Mutating a nanobody against a bacterial DUF4326 domain-containing protein

The site on this bacterial DUF4326 domain-containing protein posed a mixed chemical problem. Leucine, phenylalanine and tryptophan in its loops offered nonpolar surface, while helical glutamates and a loop arginine carried opposite charges. A binder had to cover the nonpolar groups without leaving charges or backbone groups buried and unpaired.

Target sequence: MPKRVQLKRTKGWKKPPECVVVARPTVFGNPWSLKDATASGLFTPEGAAEICVNEFRAWLTRDQSLPICRESEILVRLKSRRDELLKHLPELKGRDLACWCPEGSPCHADVLLEMANRE

Starting nanobody: QVQLQESGGGLVQAGGSLRLSCAASGSTSNLRYSGWYRQAPGKQRELLASIYYGGYIHYADSVKDRFTISRDNAKNTVYLQINSLKPEDTAVYYCNSYTLYGPWDYDQYWGQGTQVTVSS

All structures and effects on binding came from computer modelling, and none was measured. Residues were numbered sequentially along each chain, not by an antibody scheme. Each candidate carried mutations in the parent, meaning the best nanobody so far. Target residues are labelled as such below, and all others belong to the binder.

In the starting model, W104 of CDR3 lay among target W32, F43, I51 and C52, with P103 against target P31, W32 and L78. Y98 covered target L42 and F43, while D105 and D107 paired with target R70. CDR2 lay along the helix carrying target G47 and I51.

Candidate 1, R32A/Y52E, was expected to hurt binding greatly. In the parent, R32 of CDR1 formed a salt bridge with target E55, and Y52 of CDR2 rested on target F43, G47 and I51. The mutant could not be placed reliably on the target. Removing a positive charge and swapping a ring for a carboxylate near an acidic helix were both plausible causes.

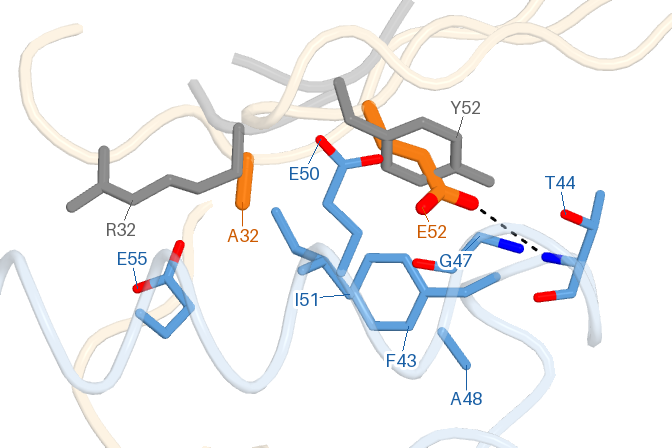
Y52E and R32A are shown with target F43, G47, I51 and E55, with old side chains in gray, new ones in orange and target residues in blue. Throughout, dashed lines are the polar contacts of just the one model drawn; only those that persist from model to model count as bonds in the text.

Candidate 2 carried Y33N alone and was expected to help greatly. The CDR1 tyrosine had only grazed target F43, and asparagine made no lasting contact. The binder shifted, however: framework Y37 gained a hydrogen bond to the backbone of target G41, and L47 met target F43, while R32 lost its salt bridge. Removing the bulky ring may have allowed a better seating. This became the parent.

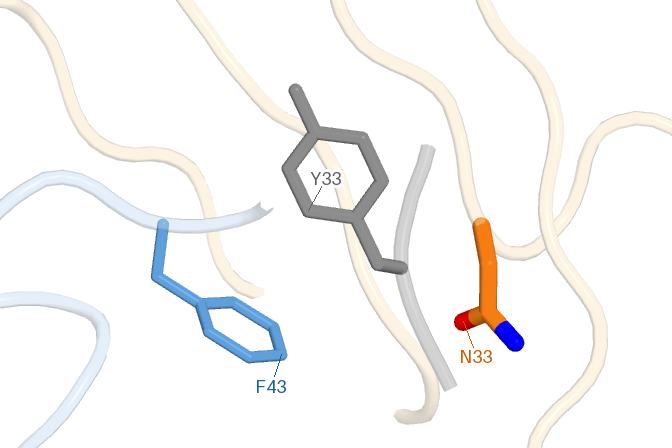
Y33N is shown beside target F43.

Candidate 3, Y98F/G102R in CDR3, was expected to hurt. Phenylalanine kept the contacts with target L42 and F43. Where glycine had brushed target W32 and P67, arginine lay against target W32 and paired with target E55. These added contacts did not explain the setback, though losing glycine's flexibility or the tyrosine hydroxyl might have.

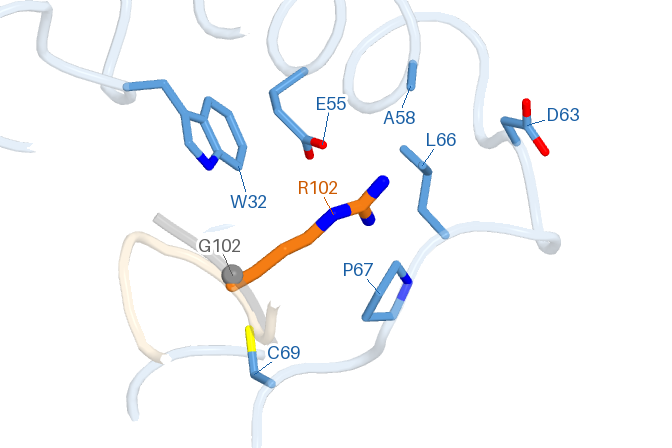
G102R is shown with target W32, E55, P67 and their neighbours.

For candidate 4, Y56T/Y98H, the mutations were expected to hurt badly. Y56 of CDR2 had reached target E50 and N54, but threonine reached only the glutamate. Histidine at 98 kept target L42 and lost target F43. Smaller, more polar side chains probably covered these surfaces less well.

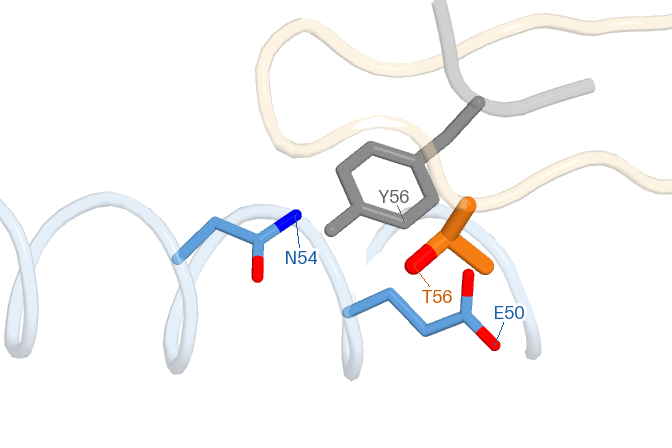
Y56T is shown with target E50 and N54.

Candidate 5 combined S50I/Y98I and was expected to hurt severely. I98 still touched target L42 and F43, but I50 in CDR2 found no stable partner where serine had skimmed target L42. The binder moved and gave up the Y37 and L47 contacts gained in candidate 2, perhaps because the branched side chains fitted that seating poorly.

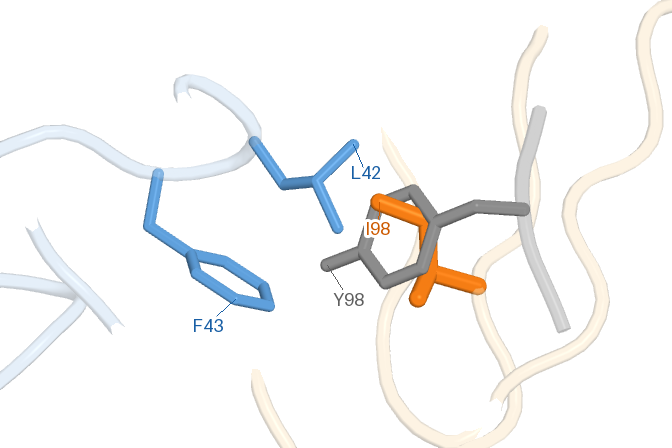
Y98I is shown with target L42 and F43.

Y98V/Q108N, candidate 6, was expected to hurt a great deal. Valine kept target L42 and F43 and added target S40, while the faint contact at CDR3 position 108 moved from target L42 to target S40. In a shifted pose, Y52 gained hydrogen bonds to the target backbone and L47 left target F43 and T44. This exchange did not clearly account for so large a loss.

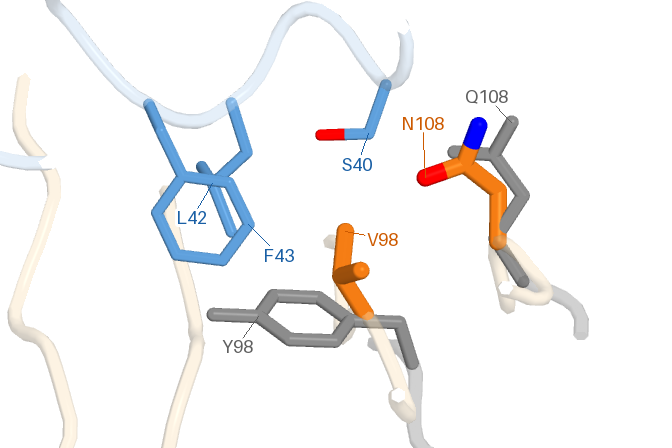
Y98V and Q108N are shown with target S40, L42 and F43.

Candidate 7, Y106S/D107E in CDR3, was expected to hurt sharply. Y106 had lain against target S40 and L42 and hydrogen-bonded to that serine's backbone, and D107 had paired with target R70. No dependable pose emerged for the mutant. Serine probably could not replace the ring's reach, and glutamate, though still negative, may have placed its charge less well.

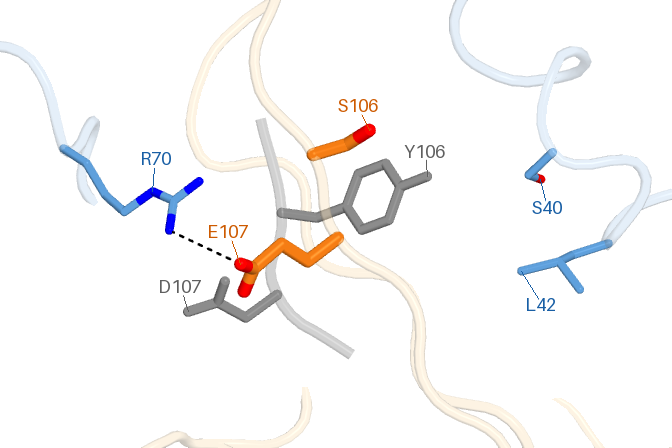
Y106S and D107E are shown with target S40, L42 and R70.

Candidate 8, N30Y/G54T, was expected to help. Neither position, in CDR1 and CDR2 respectively, held a persistent contact before or after. Nearby, Y53 gained a hydrogen bond to target E55, and Y56 traded target N54 for target G47 and I51. The benefit seemed indirect, possibly from threonine restricting CDR2, but the two mutations were not separated. Both entered the new parent.

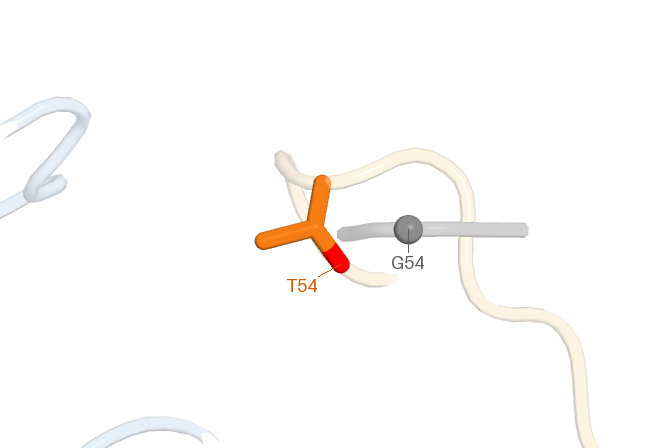
G54T is shown with no target residue near enough to draw.

L31I, the sole mutation in candidate 9, was expected to hurt. Neither side chain at this CDR1 position engaged the target steadily. The pose nevertheless changed, restoring the R32 salt bridge with target E55 but pulling L47 off target F43 and T44. Branching closer to the backbone may have altered the loop's shape.

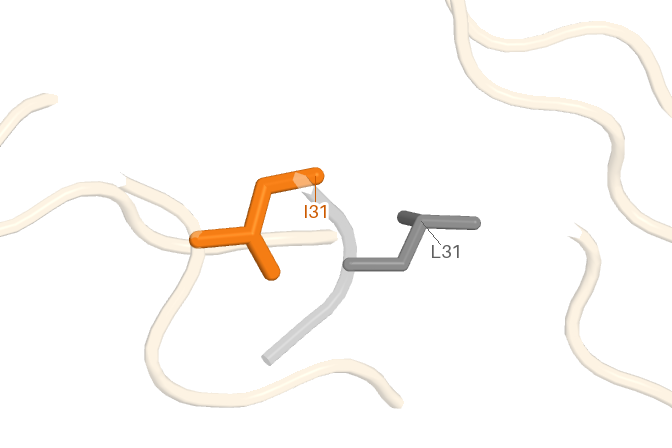
L31I is shown with the old binder laid onto the new pose and no target residue close enough to draw.

Candidate 10, T28I/Y98V, was expected to make little difference, and the parent stayed. Position 28 in CDR1 had no regular contact in either form, and valine covered target L42 and F43 as tyrosine had. As the binder shifted, N33 gained contacts with those same residues while Y37 and L47 lost their hold on that loop, an apparently even trade.

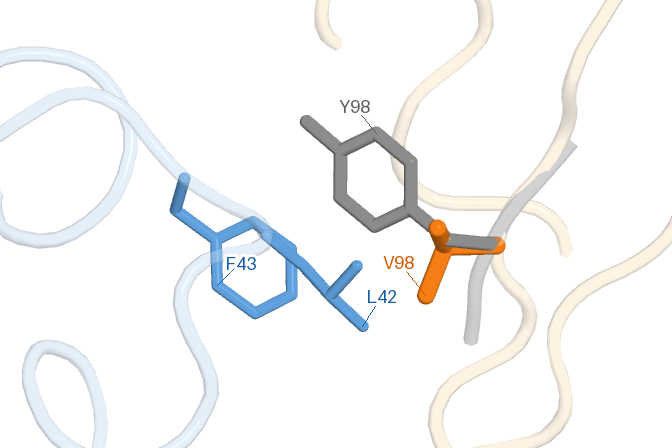
Y98V is shown with target L42 and F43, with the old binder laid onto the new pose.

Candidate 11 paired Y30N/Y98V and was expected to help. The restored N30 had no steady partner, and V98 kept target L42 and F43. The pose changed so that N33 met target F43, S50 met target L42, and Y52 bonded to that leucine's backbone, while L47 withdrew. A smaller residue at 98 may have let this target loop settle against CDR1 and CDR2. Since valine had also appeared in candidates 6 and 10, any benefit seemed to depend on the surrounding sequence. This became the parent.

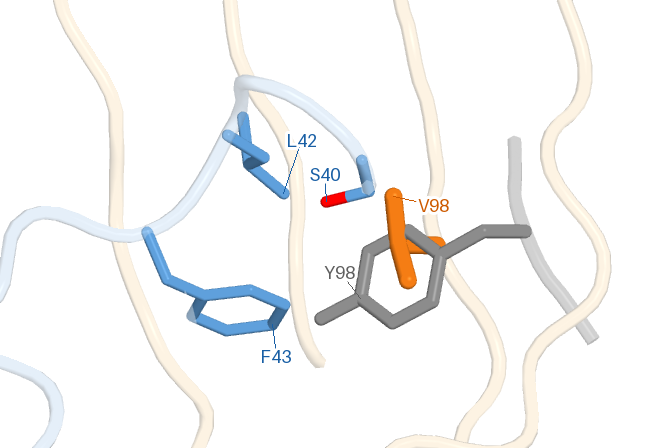
Y98V is shown with target S40, L42 and F43.

In candidate 12, N33E/V98Y was expected to hurt heavily. Glutamate only grazed target F43, where asparagine had rested against it. Tyrosine retained the contacts at 98, but S50 and Y52 lost their hydrogen bonds to the backbone of target L42. A charge beside a nonpolar ring, renewed bulk at 98, or both could have been responsible.

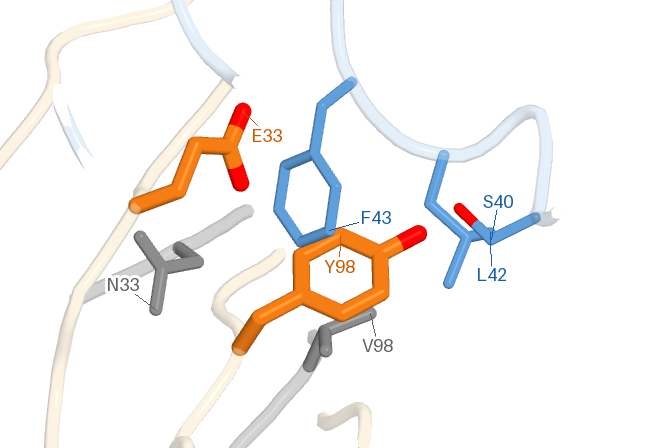
V98Y and N33E are shown with target S40, L42 and F43.

Candidate 13, Y52L/Q108S, was expected neither to help nor to hurt, and was not kept. Leucine lay against target L42, F43 and G47 but lacked tyrosine's hydrogen bonds to the target backbone. Serine lost the bond from Q108 to target S40. Retained nonpolar packing, plus new contacts from T54 and Y56 to target E50, may have compensated.

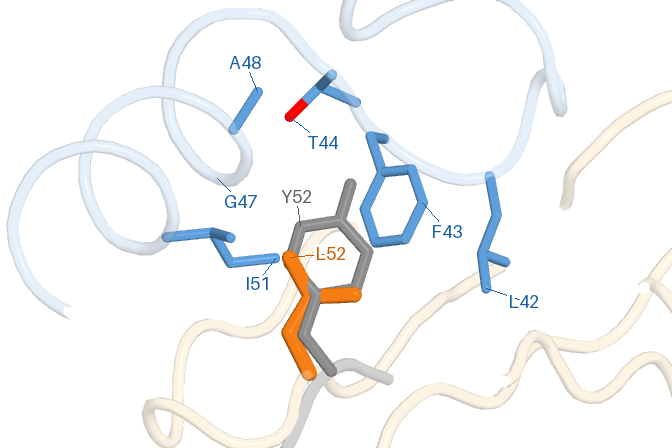
Y52L is shown with target L42, F43, T44, G47 and I51.

Y56N/V98T, candidate 14, was expected to hurt greatly. N56 kept target G47 and gained a hydrogen bond to target E50, but T98 made only glancing contact with target L42 and F43. S50 and Y52 also lost their bonds to target L42. Threonine resembles valine in shape, so its hydroxyl may have suited this nonpolar patch poorly, although the ring at 56 was lost too.

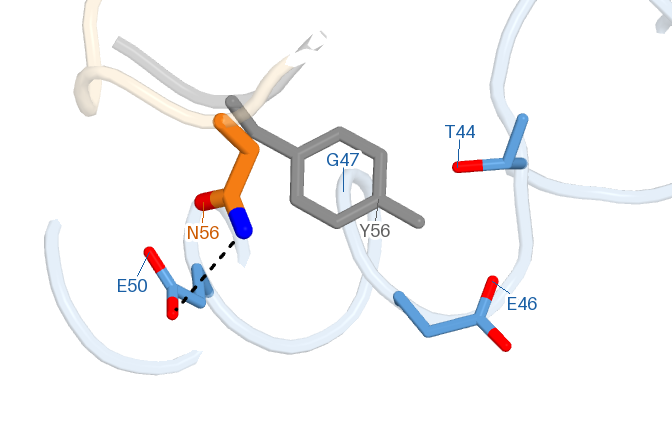
Y56N is shown with target T44, E46, G47 and E50.

Candidate 15 introduced Y53W/D107P and was expected to hurt severely. In CDR2, tryptophan kept a hydrogen bond to target E55 but lost the one to target N54 and the contact with target I51. Proline removed a salt bridge to target R70 and may have distorted CDR3, since W104 also left target W32.

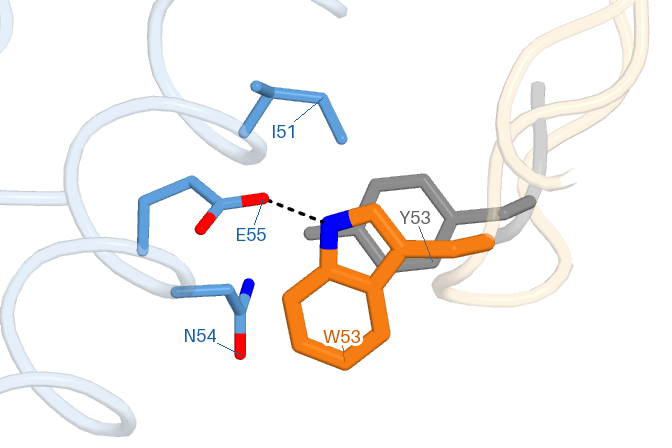
Y53W is shown with target I51, N54 and E55.

With Y101F, candidate 16, essentially no change was expected, and the parent remained. Either ring at this CDR3 position lay against target R70, suggesting that the hydroxyl mattered little. The backbone hydrogen bond to target C69 disappeared without evident cost.

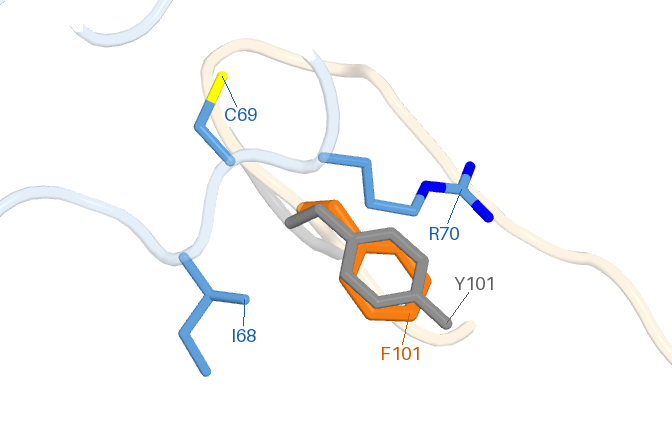
Y101F is shown with target I68, C69 and R70.

Candidate 17, Y52R/P103A, was expected to hurt badly. In a shifted pose, arginine paired with target E50 but gave up target F43 and G47 and the backbone bonds to target L42 and T44. Alanine gained a backbone bond to target P31 while losing target W32 and L78. The new polar contacts apparently could not repay the lost packing.

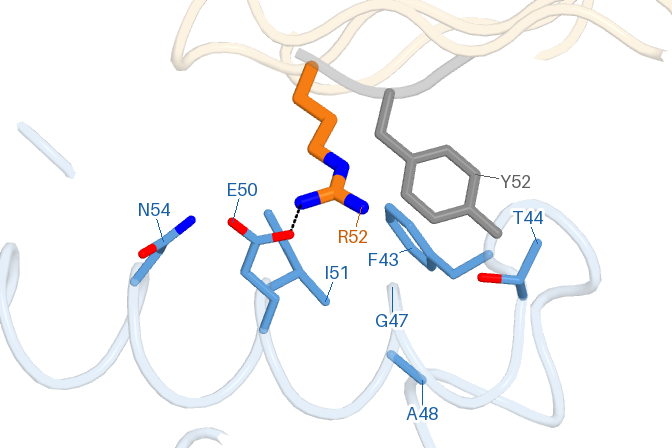
Y52R is shown with target F43, T44, G47, E50 and I51.

Candidate 18 applied L31I to the current parent and was expected to be about neutral, so it was not kept. Position 31 again had no stable contact. R32 regained its salt bridge and N33 bonded to the backbone of target L42, while S50 and Y52 lost their bonds there. The contrast with candidate 9 suggested that this mutation's effect depended on the parent.

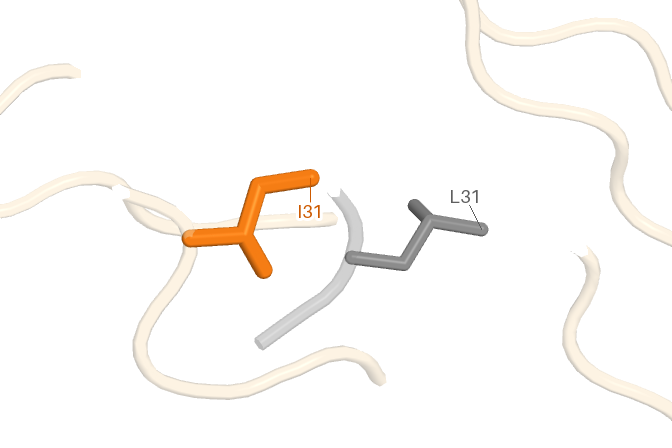
L31I is shown with the old binder superimposed on the new pose and no target residue within drawing range.

The best design was candidate 11, which differed from the start by Y33N/G54T/Y98V and was predicted to bind far better.

Final sequence: QVQLQESGGGLVQAGGSLRLSCAASGSTSNLRNSGWYRQAPGKQRELLASIYYTGYIHYADSVKDRFTISRDNAKNTVYLQINSLKPEDTAVYYCNSVTLYGPWDYDQYWGQGTQVTVSS

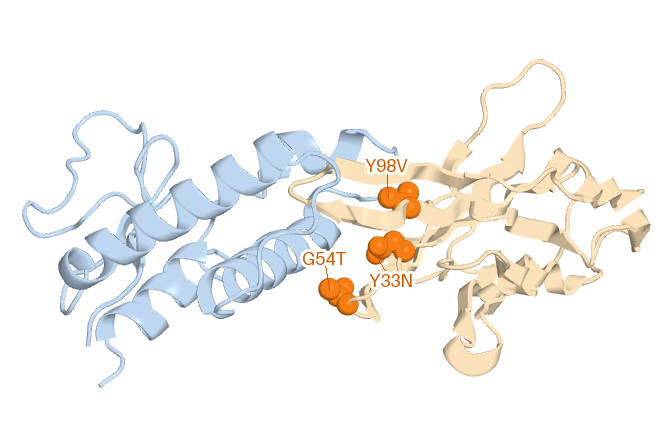
The whole final complex is shown with the target in pale blue, the binder in pale orange and side chains that differ from the start as orange spheres.

Overall, the predictions favored a nonpolar CDR3 core, with P103 and W104 against the surface around target W32, although W104 itself was never varied. Around target R70 they favored keeping the aspartates at 105 and 107, tyrosine at 106, and either tyrosine or phenylalanine at 101. At target L42 and F43, the preferred combination was a small neutral asparagine at 33, serine at 50, a compact nonpolar valine at 98, and tyrosine or leucine at 52. Along the target's acidic helix, it was tyrosines at 53 and 56 with threonine at 54.

The predictions disfavored designs with a charge at 33, 52 or 102, histidine or threonine at 98, shortened side chains at 56, 103 or 106, or a replacement for D107. Those warnings all came from paired mutations, so individual blame remained uncertain. The only gain traced to a single mutation came from replacing the ring at 33, and new salt bridges did not rescue the candidates that lost nonpolar packing.